The most distinctive feature of this site on the acyl carrier protein from Nitrospirillum is an aspartate near the end of a helix, with a second aspartate just before it and more acids a short way along the chain. The binder is a nanobody, numbered here straight along its chain rather than by an antibody scheme. Structures and binding effects alike in this review were computed, not measured.

Target sequence: MDDIPARIRRIVVRQLGVPEDALSNDMSFVDDLGADSLDAMEMVLAFEGEFGCPISDEAIRKMITVRDAASYIAANQ

Starting binder sequence: QVQLQESGGGLVQPGGSLRLSCAASGRTSHGYLRSWFRQAPGKEREFVATATGLAGRIFYADSVQGRFTVSRDNAKNTVYLQMNSLKPEDTAVYYCAIFVRISRNIWADYWGQGTQVTVSS

The two are predicted to dock like this:
Amino acid sequence: MDDIPARIRRIVVRQLGVPEDALSNDMSFVDDLGADSLDAMEMVLAFEGEFGCPISDEAIRKMITVRDAASYIAANQ
Amino acid sequence: QVQLQESGGGLVQPGGSLRLSCAASGRTSHGYLRSWFRQAPGKEREFVATATGLAGRIFYADSVQGRFTVSRDNAKNTVYLQMNSLKPEDTAVYYCAIFVRISRNIWADYWGQGTQVTVSS
Repeated sequence: MDDIPARIRRIVVRQLGVPEDALSNDMSFVDDLGADSLDAMEMVLAFEGEFGCPISDEAIRKMITVRDAASYIAANQ
Repeated sequence: QVQLQESGGGLVQPGGSLRLSCAASGRTSHGYLRSWFRQAPGKEREFVATATGLAGRIFYADSVQGRFTVSRDNAKNTVYLQMNSLKPEDTAVYYCAIFVRISRNIWADYWGQGTQVTVSS
């Protein structure tokens, strides 16, 4: 019903500037897209704001890809 | 600055194979994507495949998964797209592109001129 992966992709595109057409849901934010720690913090804040869902430090460490973020958000709605 | 040249396009029958090449010259920075896109007449450009970083993980569009393979020759700064089991719907101009992250939220993009692939009996 809710298109959580699409919403997460839009945040990633906005925060990292990566071209949406070149973004795969299975790319690592760090290893494939070059996100640094500030990028990661800003993305997590944006995810929390978009979905109304707190994201713990432990969850952040496991949130490597768009698909990971989508799975977490879906499980915590 | 980066310049790209595609080659290897052509006419092939359904079920046939082609290998495209994308040779790059100039500098690239960290965090780049080396991608293949295609555009059929009257359609929007669509993603085909990408290789990431120097070590290069490879990601494919669902429509080509299992039929297309990306490989690299780092000594020649060239990325290849091996296209097998070609179908008429693969007919398009194929473009290679490089996306390079130049600042925290800005990417520069570089595109080749394109190479025509036609799959027809």

That aspartate is the target's D32. In the starting model, three CDR2 residues of the binder met it: R57 through a salt bridge, T52 through a hydrogen bond, and F59 through packing that also covered the target's S24, D26 and M27. Binder L33, in CDR1, sat against the target's A22 and M27. From CDR3, F99 lay on P19 and A22, while W107 covered G17, V18 and P19 and hydrogen-bonded to the backbone of L16. Two CDR3 arginines faced the other acids: R101 paired with D39 and hydrogen-bonded to the backbone of G34, and R104 paired with D39 and rested on L38. The site therefore offers a greasy patch around M27 and a strongly negative edge.

## Trial 1: L33V + F59R

If L33V + F59R was introduced into the binder, binding to the target was predicted to weaken, and the working design stayed as it was. L33 had been lying on the target's A22 and M27, and F59 on S24, D26, M27 and D32. Neither replacement could be placed reliably against the target. A likely reason is that arginine, though opposite in charge to the nearby acids, gave up the aromatic surface that F59 had laid over M27. The smaller valine may have contributed too, and the pair cannot be separated.

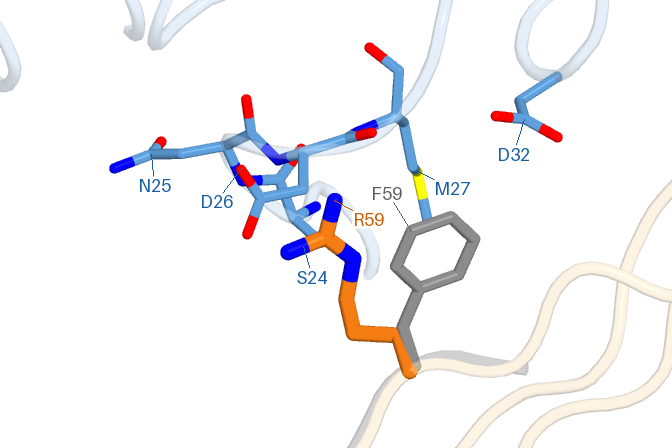
Close-up of F59R laid onto the earlier design's pose, with the old side chain in gray, the new one in orange and target residues S24, N25, D26, M27 and D32 in blue. Each close-up shows one of several predicted models, with close polar atoms joined by dashes; the text follows the consensus of the predictions, so the two can differ.

## Trial 2: R101K + I106R

Incorporating R101K + I106R was predicted to boost affinity, so both changes were carried forward. Both positions are in CDR3. R101 had held a salt bridge with the target's D39 and a hydrogen bond to the backbone of G34; K101 showed only light contact with L16, L33 and G34. R106 grazed L16 and G17, where I106 had grazed L16 alone. These contacts do not explain the gain. An added positive charge at 106 may suit such an acidic target, but that is only an inference, and the two changes were never tested apart.

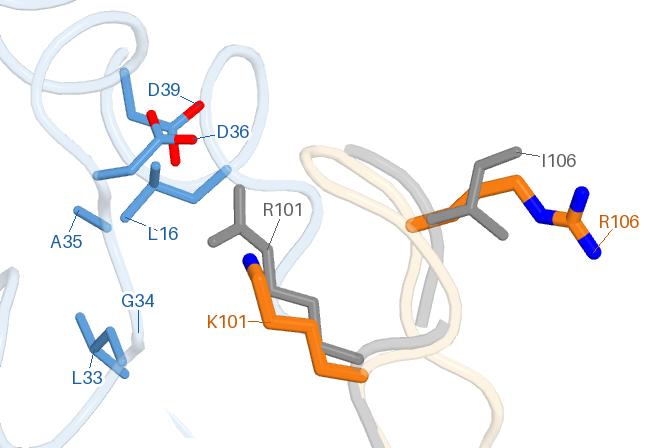
Close-up of R101K and I106R with target residues L16, L33, G34, A35, D36 and D39.

## Trial 3: R104H + N105S

The R104H + N105S variant's predicted affinity for the target decreased, and neither change was kept. In the working design, CDR3 residue R104 made salt bridges with the target's D36 and D39 and rested on L38. Its neighbor N105 made only slight contact with Q15, L16 and G17. After the changes, neither side chain had a dependable position. The loss probably owes something to charge, since histidine is mostly neutral at ordinary pH and arginine is not. The part played by N105S remains open.

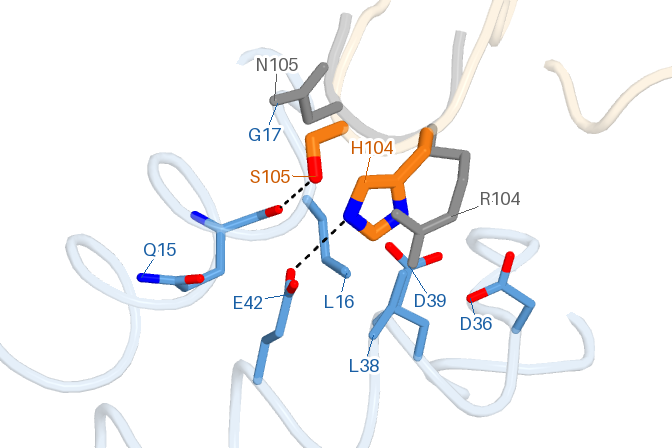
Close-up of R104H and N105S with target residues Q15, L16, G17, D36, L38, D39 and E42.

## Trial 4: L33Y + T50N

L33Y + T50N, when placed in the working design, was predicted to shift binding to the target sharply in the unfavorable direction. The working design was left alone. L33 had been in light contact with the target's A22, M27 and D32, and T50, in CDR2, had sat against M27. The model could not settle either new side chain. Both replacements are more polar than leucine or threonine would be beside M27, which may be part of the trouble, although tyrosine is also much bulkier than leucine. Which change did more harm is unknown.

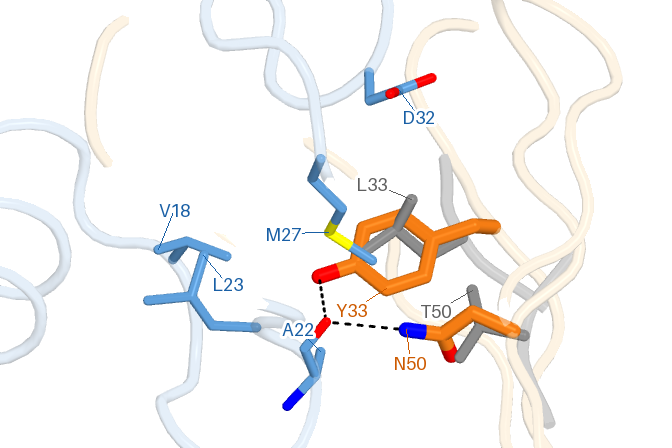
Close-up of L33Y and T50N with target residues V18, A22, L23, M27 and D32.

## Trial 5: R57S + N105G

The model said R57S + N105G strengthened the interface with the target, and both changes entered the working design. In CDR2, the salt bridge from R57 to the target's D32 gave way to a hydrogen bond from S57 to the same residue. In CDR3, G105 kept the same faint contacts with Q15, L16 and G17 that N105 had made. On contacts alone, trading a salt bridge for a hydrogen bond would not look like a gain, so the improvement is unexplained. It does suggest that a charge at 57 was not essential.

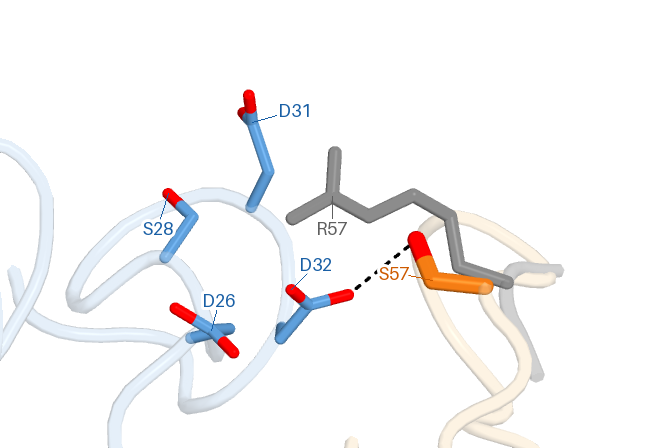
Close-up of R57S with target residues D26, S28, D31 and D32.

## Trial 6: Y32N + T52A

The Y32N + T52A variant was thought, on the model's evidence, to leave this binder better able to bind the target, and both changes were carried forward. Position 32, in CDR1, had no steady contact with the target before or after. In CDR2, A52 lost the hydrogen bond T52 had made to the target's D32 but still lay against that residue. Elsewhere, F99 gained contact with D21 and W107 with L33, while A55 lost its contact with D31. The CDR3 gains may have outweighed the lost hydrogen bond, but the credit cannot be divided between the two changes.

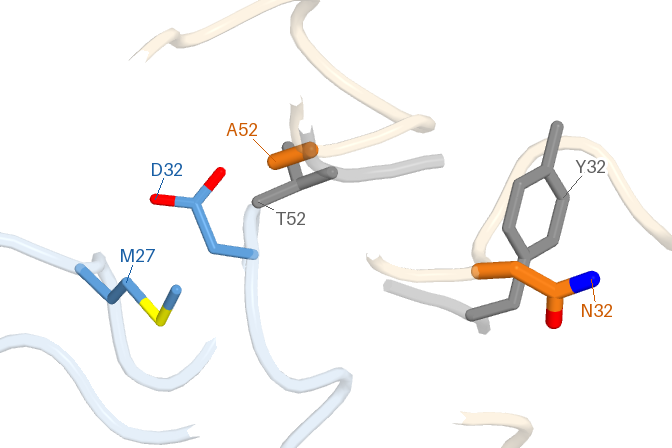
Close-up of T52A and Y32N with target residues M27 and D32.

## Trial 7: F59I + R104K

If F59I + R104K was introduced into the binder, binding to the target was predicted to weaken severely, and the working design did not change. I59 kept contact with the target's S24, D26 and M27 but lost D32. K104 still paired with D36 and D39, but no longer with E42, and it came away from L38. Isoleucine is greasy but has no aromatic ring, so the outcome is consistent with a need for phenylalanine at 59. The reduced reach of K104 could equally have mattered.

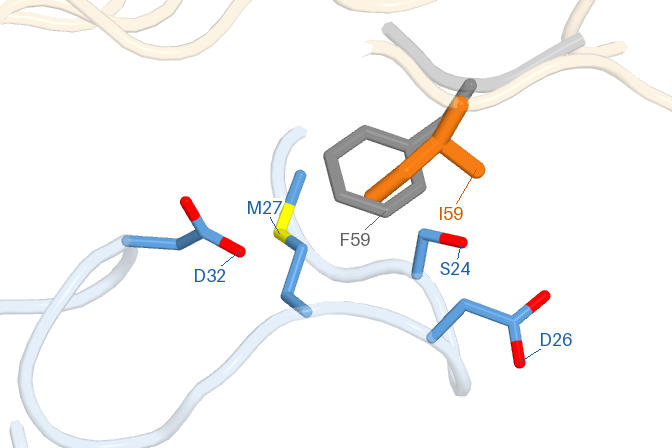
Close-up of F59I with target residues S24, D26, M27 and D32.

## Trial 8: S57A + W107Y

Incorporating S57A + W107Y was predicted to reduce affinity by a large margin, and neither change was kept. W107 had been one of the broadest CDR3 contacts, covering the target's G17, V18, P19 and L33 and hydrogen-bonding to the backbone of L16. S57 was only lightly touching D32 in this model. Neither new side chain could be located with confidence. Tyrosine is aromatic but smaller than tryptophan, so it may not have filled the same space; how much S57A added is unclear.

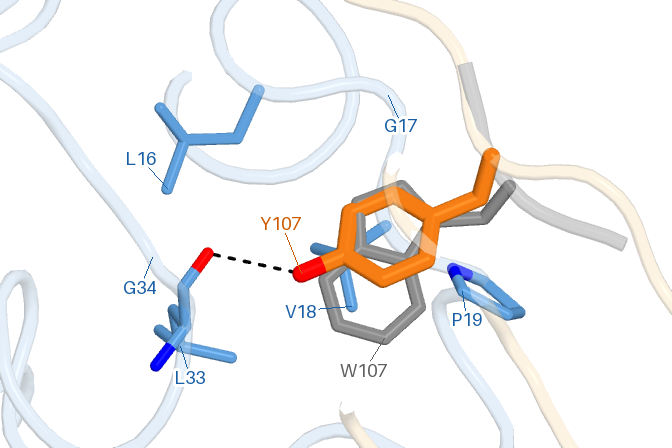
Close-up of W107Y with target residues L16, G17, V18, P19, L33 and G34.

## Trial 9: L33P + R104Y

The L33P + R104Y variant's predicted affinity for the target decreased greatly, leaving the working design as before. L33 had been resting on the target's M27, and R104 had held D36, D39 and E42 through salt bridges while lying on L38. Both replacements lost any reliable placement. Tyrosine carries no positive charge to offer three acids, a plausible source of the loss. Proline, which is rigid, may also have disturbed CDR1, and the trial does not tell the two apart.

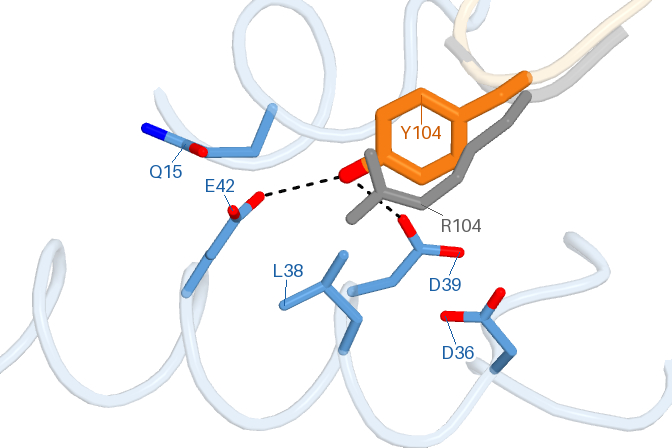
Close-up of R104Y with target residues Q15, D36, L38, D39 and E42.

## Trial 10: K101R + R104K

K101R + R104K, when placed in the working design, was predicted to shift binding to the target unfavorably, so K101 and R104 stayed. K101 had by now formed a hydrogen bond to the backbone of the target's G34; R101 made only slight contact with L33 and G34. K104 kept its salt bridges with D36 and D39 but lost E42 and L38. Positive charge was retained at both positions, so charge alone does not appear to be enough. The lost contacts fit the result without showing which change mattered more.

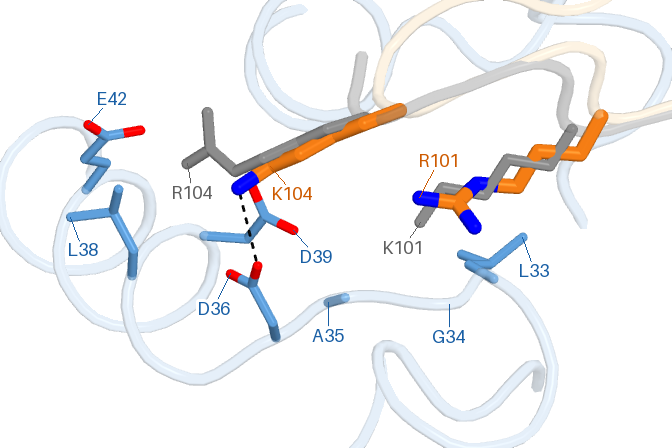
Close-up of R104K and K101R with target residues L33, G34, A35, D36, L38, D39 and E42.

## Trial 11: G31V + D109E

The model said G31V + D109E strengthened the interface with the target, and both changes joined the working design. G31, in CDR1, had made no steady contact; V31 lay against the target's L33 and G34. A55 also regained its contact with D31. In CDR3, E109 came close to D21, which carries the same negative charge, whereas D109 had made no steady contact. The new greasy surface at 31 is the likelier source of the gain, but E109 was never tried alone, so its own effect is unknown.

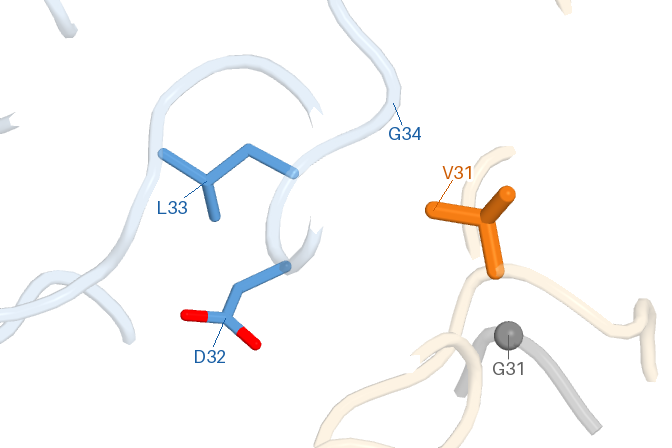
Close-up of G31V with target residues D32, L33 and G34.

## Trial 12: L54F + S57T

The L54F + S57T variant was thought, by the same modelling, to leave this binder less able to bind the target, and neither change was carried forward. Both residues are in CDR2. L54 had rested on the target's D31, but F54 found no lasting contact. S57 had hydrogen-bonded to D32, while T57 only brushed it. Threonine keeps serine's hydroxyl, so the added bulk may have been unwelcome. The losses at both positions agree with the outcome, but their shares cannot be told apart.

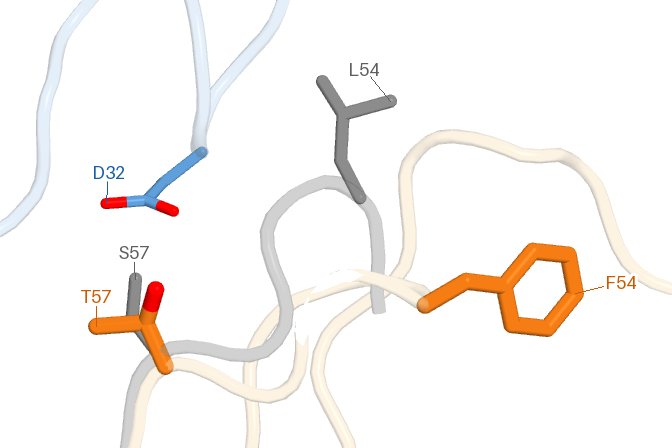
Close-up of L54F and S57T, with the earlier binder laid onto the new pose, and target residue D32.

## Trial 13: F59M + R104L

If F59M + R104L was introduced into the binder, binding to the target was predicted to weaken badly, and the working design held. M59 stayed against the target's D26 and M27 but lost S24 and D32. L104 had no steady contact in place of R104's salt bridges with D36, D39 and E42 and its packing on L38. Leucine cannot answer those acids with a charge, which probably accounts for part of the loss. Methionine's missing ring may account for more.

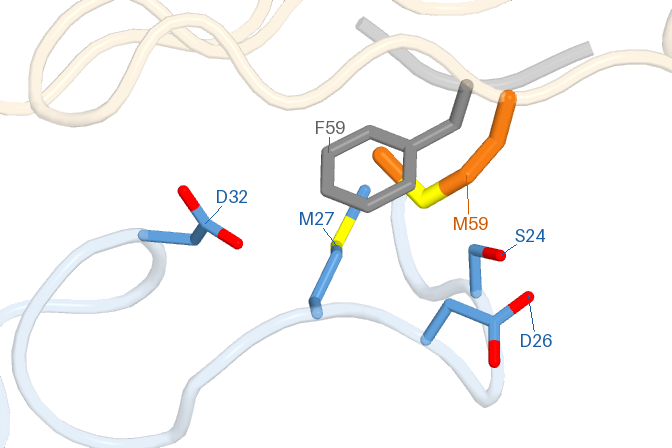
Close-up of F59M with target residues S24, D26, M27 and D32.

## Trial 14: K101N + G105L

Incorporating K101N + G105L was predicted to reduce affinity by a wide margin, and both changes were dropped. K101 had hydrogen-bonded to the backbone of the target's G34, and G105 had lightly met L16 and G17. Neither N101 nor L105 could be placed with any assurance. Asparagine is shorter than lysine and uncharged, while leucine puts a bulky side chain where there had been none. Either could have caused the damage.

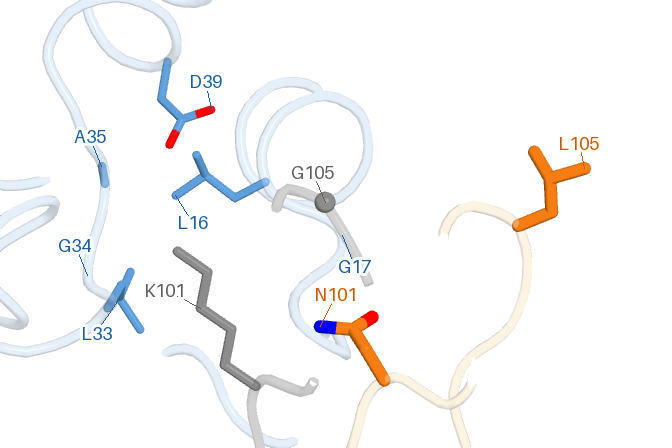
Close-up of K101N and G105L laid onto the earlier design's pose, with target residues L16, G17, L33, G34, A35 and D39.

## Trial 15: V31N + F59Y

The V31N + F59Y variant's predicted affinity for the target decreased, and V31 and F59 were retained. Y59 kept every target contact of F59 and added a hydrogen bond to D32, so its own contacts do not explain the loss. N31 merely skimmed D32 and G34, where V31 had lain against L33 and G34. Contacts from L54 to D31 and from S57 to D32 also disappeared. Swapping greasy valine for polar asparagine may have hurt, but the pair leaves the matter unresolved.

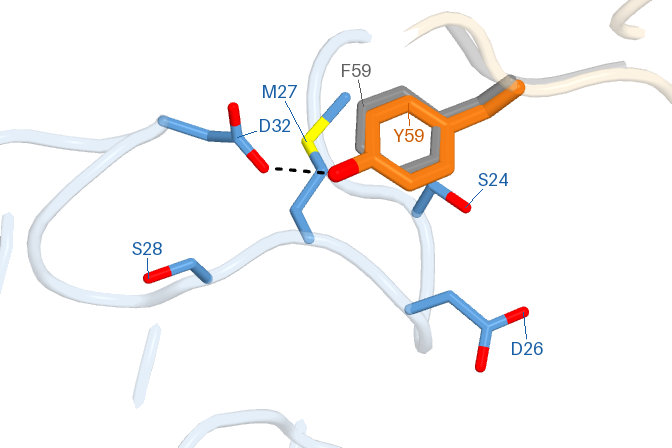
Close-up of F59Y with target residues S24, D26, M27, S28 and D32.

## Trial 16: L33W + F59K

L33W + F59K, when placed in the working design, was predicted to shift binding to the target strongly in the unfavorable direction, and neither change was kept. W33 reached V18, P19, A22, L23, M27 and L33 and hydrogen-bonded to the backbone of D32. K59 hydrogen-bonded to the backbone of D21 and L23 and touched L23 and S24, but lost F59's contacts with D26, M27 and D32. Other residues shifted: R45 lost its salt bridge with D21, V31 left L33, and T50 moved from M27 to A22. The many new contacts do not explain so large a loss; the disturbance of the older ones may.

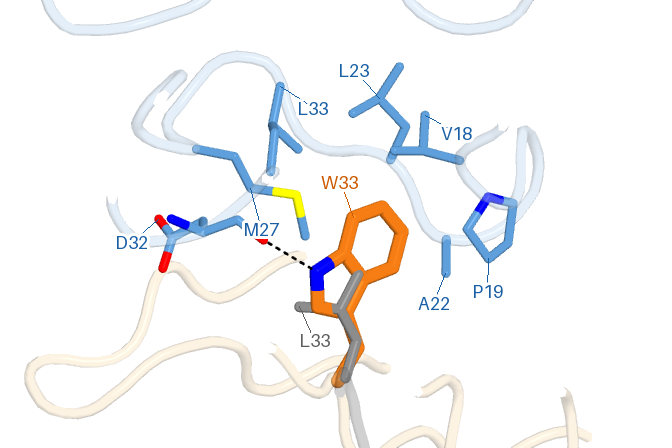
Close-up of L33W with target residues V18, P19, A22, L23, M27, D32 and L33.

The overall best was the working design from trial 11, predicted to bind far better than the start. It carried G31V, Y32N, T52A, R57S, R101K, N105G, I106R and D109E.

Final binder sequence: QVQLQESGGGLVQPGGSLRLSCAASGRTSHVNLRSWFRQAPGKEREFVATAAGLAGSIFYADSVQGRFTVSRDNAKNTVYLQMNSLKPEDTAVYYCAIFVKISRGRWAEYWGQGTQVTVSS

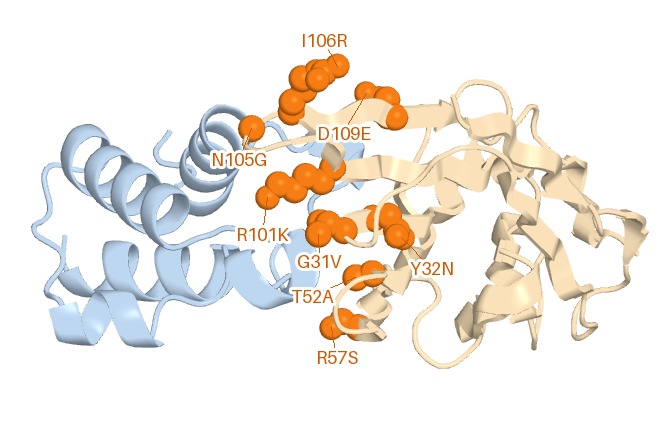
The whole final complex, with the target in pale blue, the binder in pale orange and the side chains that differ from the start as orange spheres.

## What this target wants from a binder

The predictions favor greasy contact around the target's M27 and positive charge facing its acids. Every trial paired two changes, so these lessons describe patterns rather than proven single effects.

At 59, phenylalanine was favored over arginine, isoleucine, methionine, tyrosine and lysine, although each came with a partner change. At 33, leucine was favored over valine, tyrosine, proline and tryptophan, so a medium-sized greasy side chain looks safest. At 104, the predictions favor arginine, which meets D36, D39 and E42 while resting on L38; every replacement tried, lysine included, was in a losing pair. Tryptophan at 107 is worth keeping for its broad cover of the L16 to P19 stretch, though only tyrosine was tested against it.

Smaller side chains are favored around D32: serine at 57 and alanine at 52 both arrived in improving pairs. Lysine at 101, glycine at 105 and valine at 31 did so too, and later replacements there came with predicted losses. Leucine at 54 also looks worth keeping beside D31.

What to avoid, on these predictions, is uncharged side chains at 104, bulk at 105, and trading the ring at 59 for a charge. Glutamate at 109 deserves a separate check, since it sits near the like-charged D21 and its own contribution is unknown.